Side-chain substitutions in a minibinder against CheW

The binder covers a mostly beta-strand surface of the chemotaxis protein CheW from an unclassified Armatimonadota bacterium, where valines and an isoleucine lie among charged side chains. All structures and binding effects here are computed and would need experiments to confirm them.

Target: MTEVATTTDELQLVVFRLADEEFAVEVGQVQEIVEMLAITRLPRAPHFIKGIINLRGKILPVIDLRERLGLPEQCTEAQRIVITRLEDQSVGMIVDAVTEVLRIPQATIEPPPQMVSDVSGAYLRGIGRLDGRLLILMDLTKVLSTEDAEALVAQPGGSESSNNDGG

Starting binder, 86 residues: GPPVQFKDEEDAKKYGELAKKLKKEVEKAKTWKDLDRLKEKALKEIKKLDPDVDLDDVSVLIIPLGPEVDENGNIIGERYIGIQRR

Substitutions are in the binder, and each mutant is compared with the parent sequence, meaning the best design so far.

With leucine 61 to methionine in the sequence, predicted affinity is lower. Leu61, in the second strand, rests against the target's Val30, Gln31 and Glu32. Methionine is more flexible and may fit less snugly, but the mutant has no reliable pose to check.

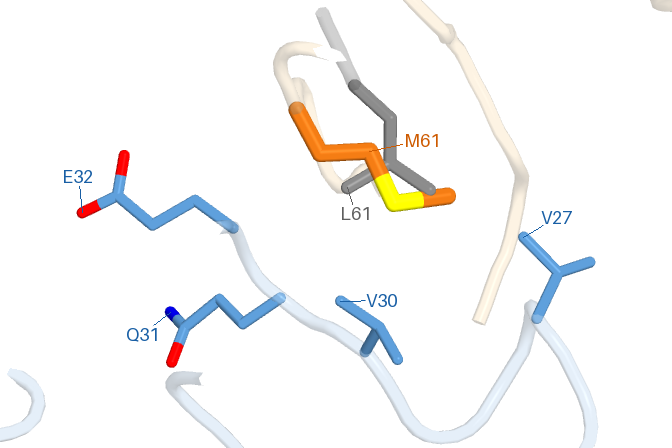
Leucine 61 to methionine overlaid on the parent pose near target Val30, Gln31 and Glu32, with the old side chain gray, the new orange and the target blue. The close-ups each come from a single predicted structure, whose polar contacts are dashed; the text counts only contacts that most of the models share.

Relative to the parent sequence, lysine 39 to leucine greatly weakens the modelled association. Lys39, in the second helix, forms a salt bridge with target Glu32, close to the like-charged target Arg56. Leucine cannot pair with an acid, a likely cost, though its placement is uncertain.

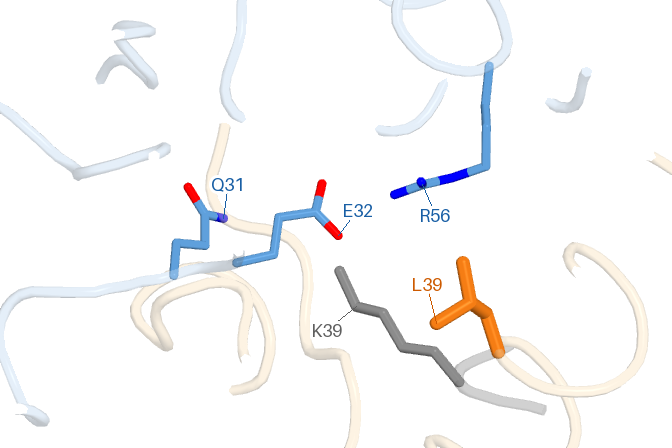
Lysine 39 to leucine overlaid on the parent pose near target Glu32 and Arg56.

Once glutamate 9 to arginine and leucine 61 to valine are made, the predicted interaction is undermined. Glu9, in the first helix, only grazes target Val4 and Thr6, while valine shortens the side chain lying on target Val30. With no dependable pose, the two effects cannot be separated.

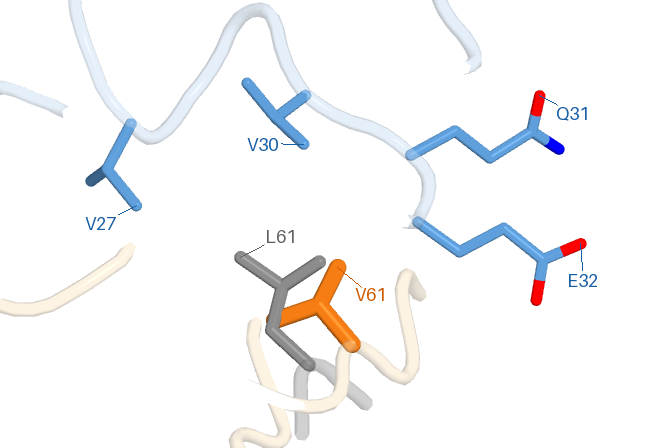
Leucine 61 to valine overlaid on the parent pose near target Val30, Gln31 and Glu32.

Lysine 39 to arginine seems to help predicted binding a great deal. Arg39 keeps the salt bridge to target Glu32 and also packs against it, although target Arg56 is still close. The broad guanidinium group probably engages the acid more fully than lysine does. This becomes the parent sequence.

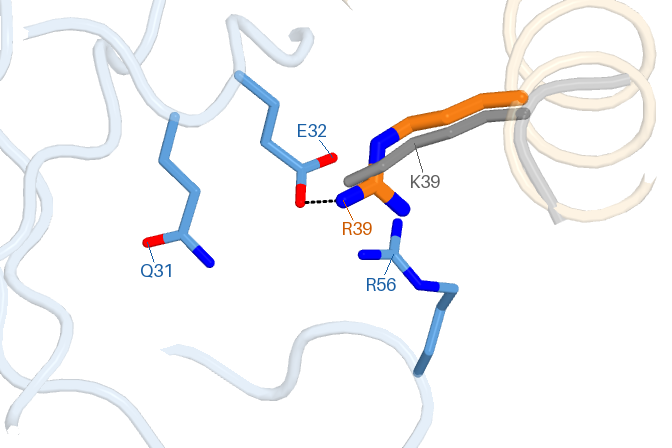
Lysine 39 to arginine with target Gln31, Glu32 and Arg56.

Given glutamine 5 to asparagine and tyrosine 80 to methionine, the binder is expected to bind far less readily. Gln5, in the first strand, hydrogen bonds to target Glu3 and Arg103, whereas the shorter Asn5 holds no lasting contact. Tyr80, in the third strand, covers target Gln12, Val27 and Val101; Met80 retains only Val101. The pose shifts, and either substitution could be responsible.

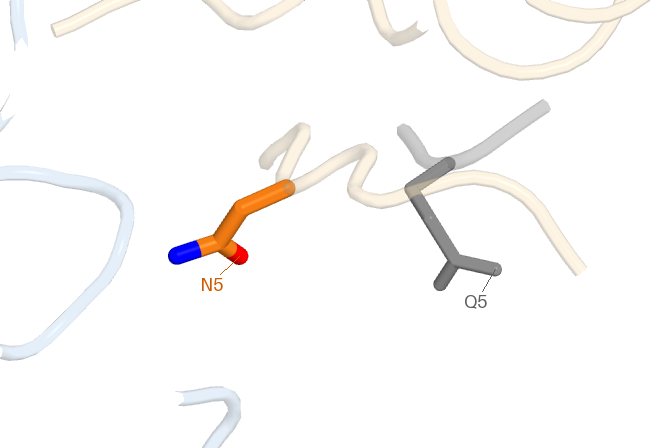
Glutamine 5 to asparagine, with the old binder laid onto the new pose and no target residue close enough to draw.

With glutamate 9 to leucine in place, computed affinity is much lower. In this parent Glu9 packs against target Val4. Leucine looks a natural partner for valine, yet it makes no persistent contact, and the binder's first strand loses contacts with target Met1 and Thr2. Why is unclear.

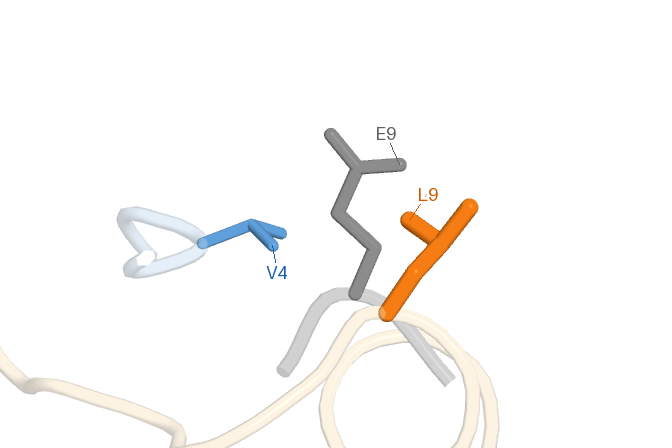
Glutamate 9 to leucine with target Val4.

Compared with the parent sequence, valine 4 to serine weakens the predicted association. The binder's Val4 makes backbone hydrogen bonds with target Met1 and Glu3, and Ser4 keeps neither. Valine favors strand geometry more than serine does, so a side chain may matter here even though the bonds belong to the backbone.

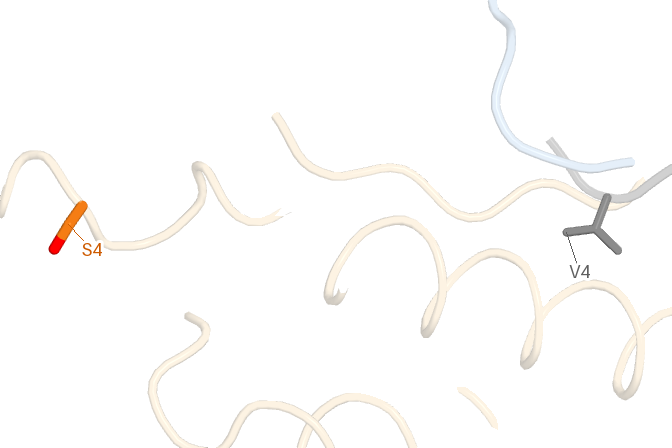
Valine 4 to serine, with the old binder laid onto the new pose and no target residue within drawing range.

Once phenylalanine 6 to histidine and glycine 66 to tryptophan are made, the modelled interaction suffers. Both are loop positions. Phe6 packs on target Thr2 and pairs its backbone with target Glu3 and Ala5, all of which His6 gives up. Trp66 trades a backbone hydrogen bond with target Val98 for packing on target Thr99. The pose moves, and neither substitution is isolated.

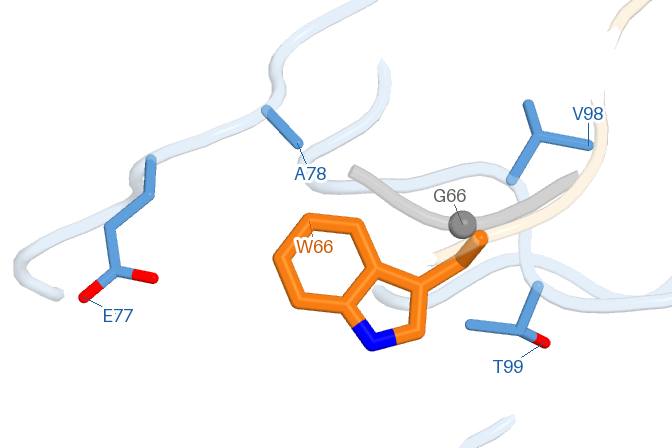
Glycine 66 to tryptophan with target Glu77, Ala78, Val98 and Thr99.

Serine 59 to isoleucine with tyrosine 80 to leucine seems to hurt predicted binding badly. The pair removes the hydroxyls of Ser59, in the second strand, and Tyr80, which hydrogen bond to the target's Gln31 backbone and Gln12 respectively. No trustworthy pose emerges to show which matters more.

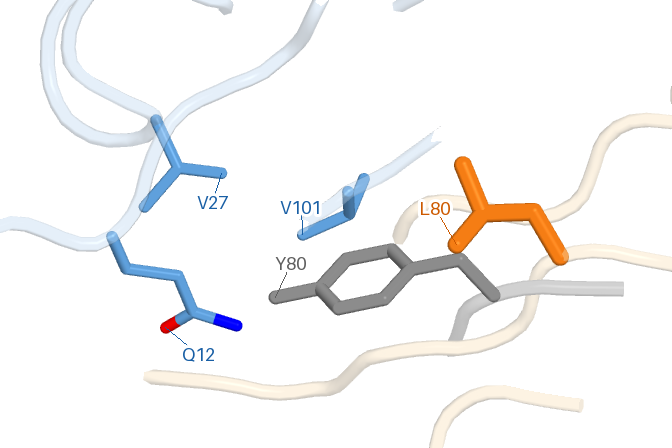
Tyrosine 80 to leucine with target Gln12, Val27 and Val101.

Carrying serine 59 to leucine alone, the binder is predicted to bind much less readily. Leu59 reaches target Val27 but cannot hydrogen bond to the Gln31 backbone, and the binder's Leu61 loses target Val30. A small polar side chain apparently suits this spot better than hydrophobic bulk.

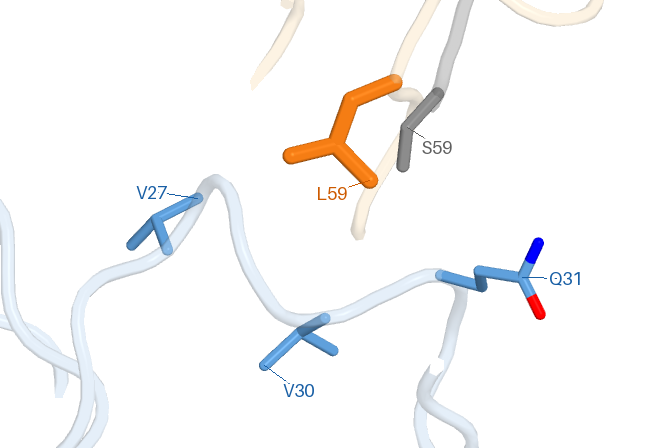
Serine 59 to leucine with target Val27, Val30 and Gln31.

With glutamine 84 to phenylalanine in the sequence, expected affinity is far lower. Gln84, in the third strand, only brushes target Ala5 and Val27. A rigid ring may crowd this edge, but without a credible pose that remains a guess.

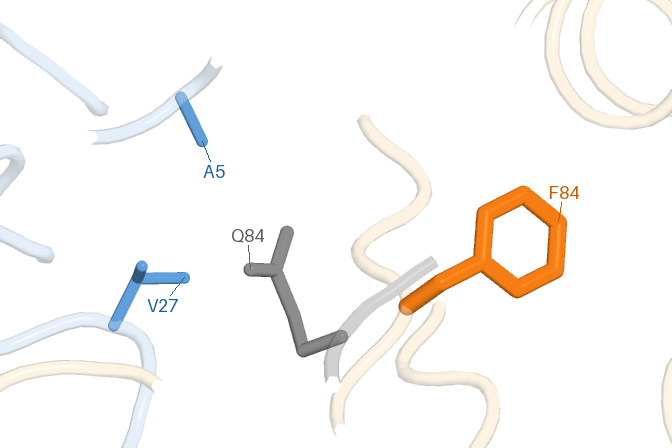
Glutamine 84 to phenylalanine overlaid on the parent pose near target Ala5 and Val27.

Relative to the parent sequence, glutamine 5 to phenylalanine strengthens the computed association. Phe5 gives up the hydrogen bonds to target Glu3 and Arg103, keeps packing on target Ala5 and Gln12, and adds target Val27 and Val101. Covering these valines probably outweighs the lost polar bonds. The binder's Gln84 also gains a hydrogen bond to the Val27 backbone. This mutant is the new parent sequence.

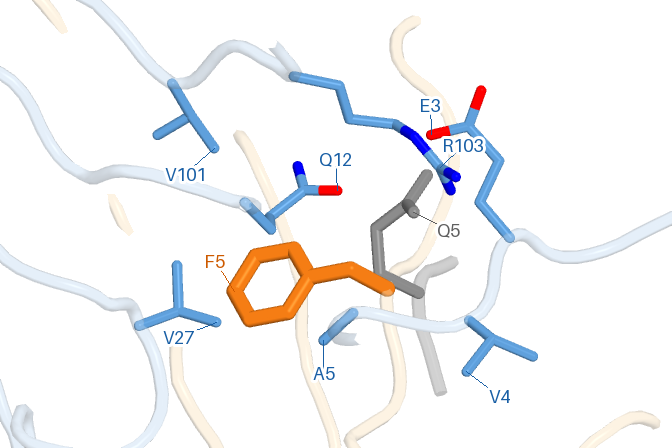
Glutamine 5 to phenylalanine with target Ala5, Gln12, Val27 and Val101.

Once tyrosine 80 to methionine is made by itself, the predicted interaction is roughly preserved. With Phe5 present, Tyr80 packs only on target Val101, and methionine does the same. This hints that Asn5 was costly in the earlier pair, although Tyr80 had more contacts then. The parent sequence keeps tyrosine.

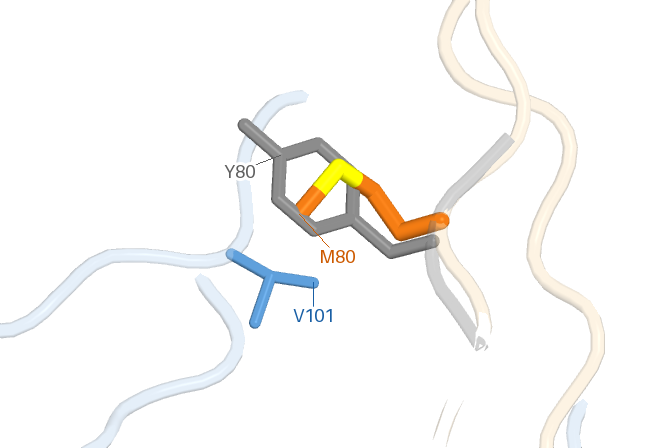
Tyrosine 80 to methionine with target Val101.

Proline 3 to histidine with glutamine 84 to asparagine seems to help modelled binding. Pro3, in the first strand, skims target Glu3, and His3 has no stable contact. Asn84 loses glutamine's hydrogen bonds to the backbone of target Val27 and Val30. Neither explains the gain, which may lie elsewhere: the binder's Lys7 now packs on target Val27, Ser59 bonds to the Val30 backbone, and Ile63 reaches target Val98. Both substitutions enter the parent sequence.

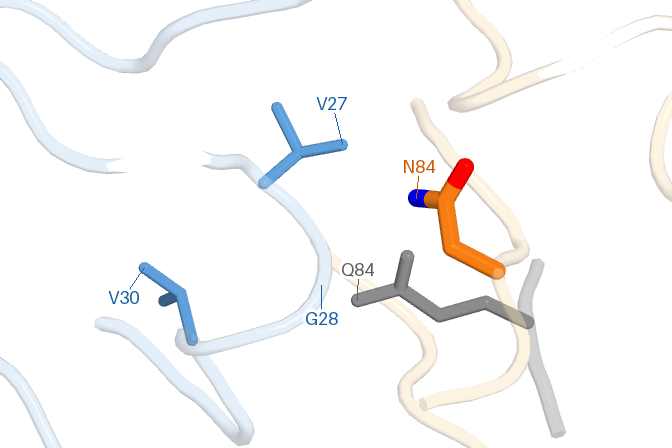
Glutamine 84 to asparagine with target Val27, Gly28 and Val30.

Given leucine 61 to isoleucine and glycine 66 to aspartate, the binder is expected to bind far less readily. Ile61 keeps target Val30 but exchanges Glu32 for Ile33. Asp66 lacks glycine's backbone hydrogen bond to target Arg80 and hardly meets target Thr99. The pose shifts and the binder's Phe5 leaves both target valines, though which substitution drives this is unresolved.

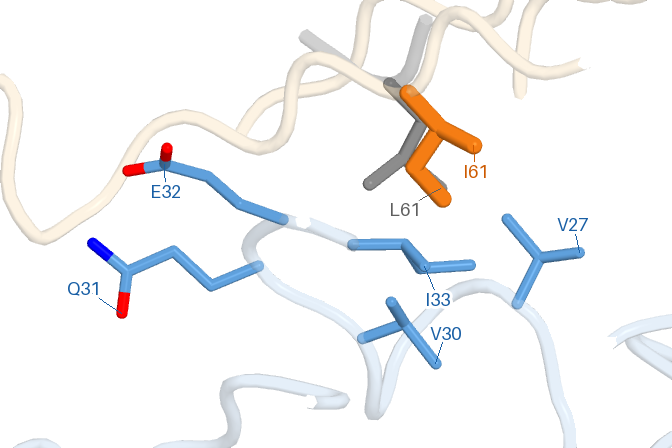
Leucine 61 to isoleucine with target Val30, Glu32 and Ile33.

With isoleucine 63 to glutamate in place, predicted affinity is much lower. Ile63, in the second strand, sits on target Ile33 and Val98, where burying a charge should be costly. Glu63 finds no steady partner, the pose changes, and the binder's Pro64 and Gly66 lose their backbone bonds to target Arg80.

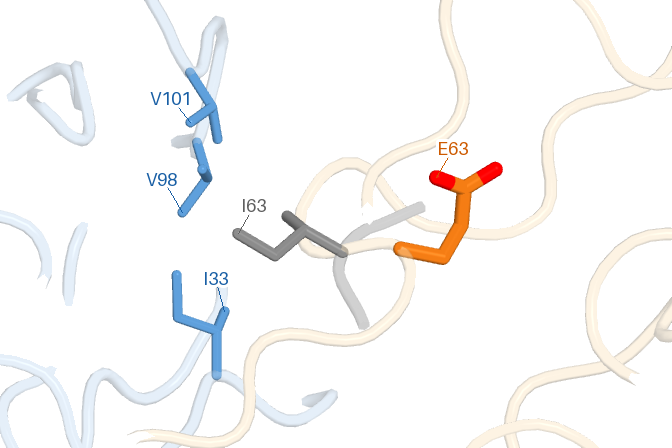
Isoleucine 63 to glutamate with target Ile33, Val98 and Val101.

Against the parent sequence, glutamate 17 to aspartate with isoleucine 63 to methionine sharply weakens the modelled association. Position 17, in the first helix, makes no consistent contact either way. Met63 keeps target Ile33 and Val98 and adds Val101, but the pose shifts and the binder's Leu65 loses Val98. Methionine may fit poorly, or aspartate may destabilize the helix.

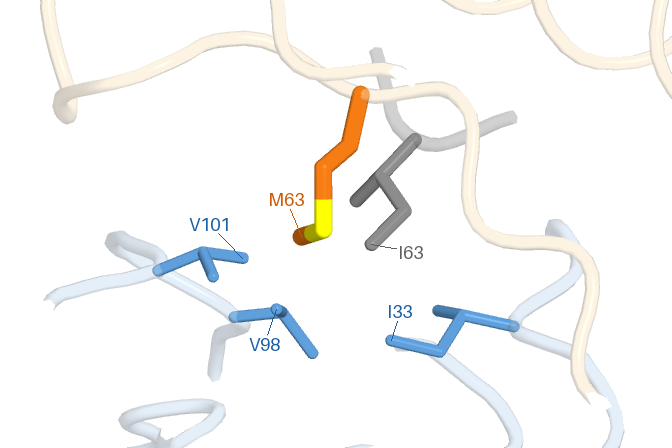
Isoleucine 63 to methionine with target Ile33, Val98 and Val101.

Once glycine 66 to aspartate and tyrosine 80 to valine are made, the computed interaction is undermined. Val80 keeps target Val101 but loses target Glu100, which tyrosine touches in this parent. Asp66 again lacks the bond to target Arg80, and the binder's Pro67 leaves target Glu77. The loop may need glycine's backbone freedom, though position 66 is never changed alone.

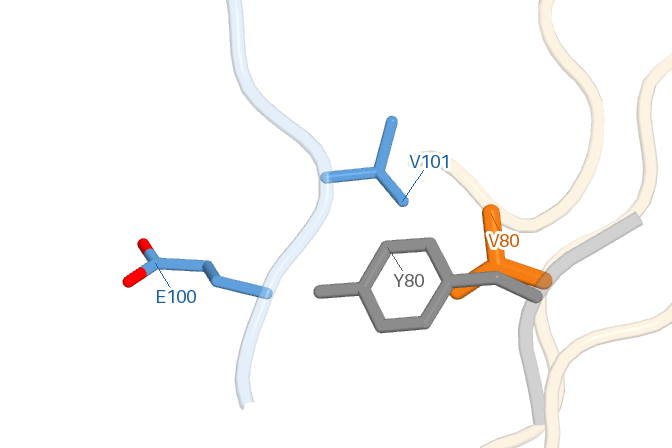
Tyrosine 80 to valine with target Glu100 and Val101.

The best design combines His3, Phe5, Arg39 and Asn84. It is predicted to bind far better than the start, with a confidently modelled interface.

Final binder: GPHVFFKDEEDAKKYGELAKKLKKEVEKAKTWKDLDRLREKALKEIKKLDPDVDLDDVSVLIIPLGPEVDENGNIIGERYIGINRR

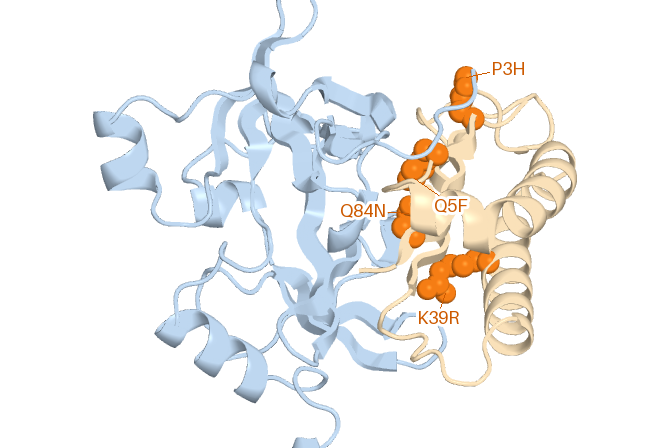
The final complex, target pale blue and binder pale orange, with side chains that differ from the start as orange spheres.

The predictions favor arginine at binder position 39 against target Glu32, and an aromatic ring at position 5 over target Val27 and Val101. Along the second strand they favor a small hydrogen-bonding residue at 59, leucine at 61 on target Val30, and isoleucine at 63 on target Ile33 and Val98. Position 80 accepts tyrosine or methionine against target Val101 when Phe5 is present. His3 and Asn84 are supported only as a pair, and Gly66 only by paired substitutions. The binder's Trp32 on target Val34, Glu35 and Arg80, its Asp36 and Glu40 paired with target Arg56, and its Asp56 paired with target Arg85 also carry the modelled interface, but remain untested.

The predictions argue against leucine at 9, 39 or 59, serine at 4, a negative charge at 63 and phenylalanine at 84. Added hydrophobic bulk is favored only where it covers nonpolar target surface while leaving the neighboring strand and loop contacts largely in place.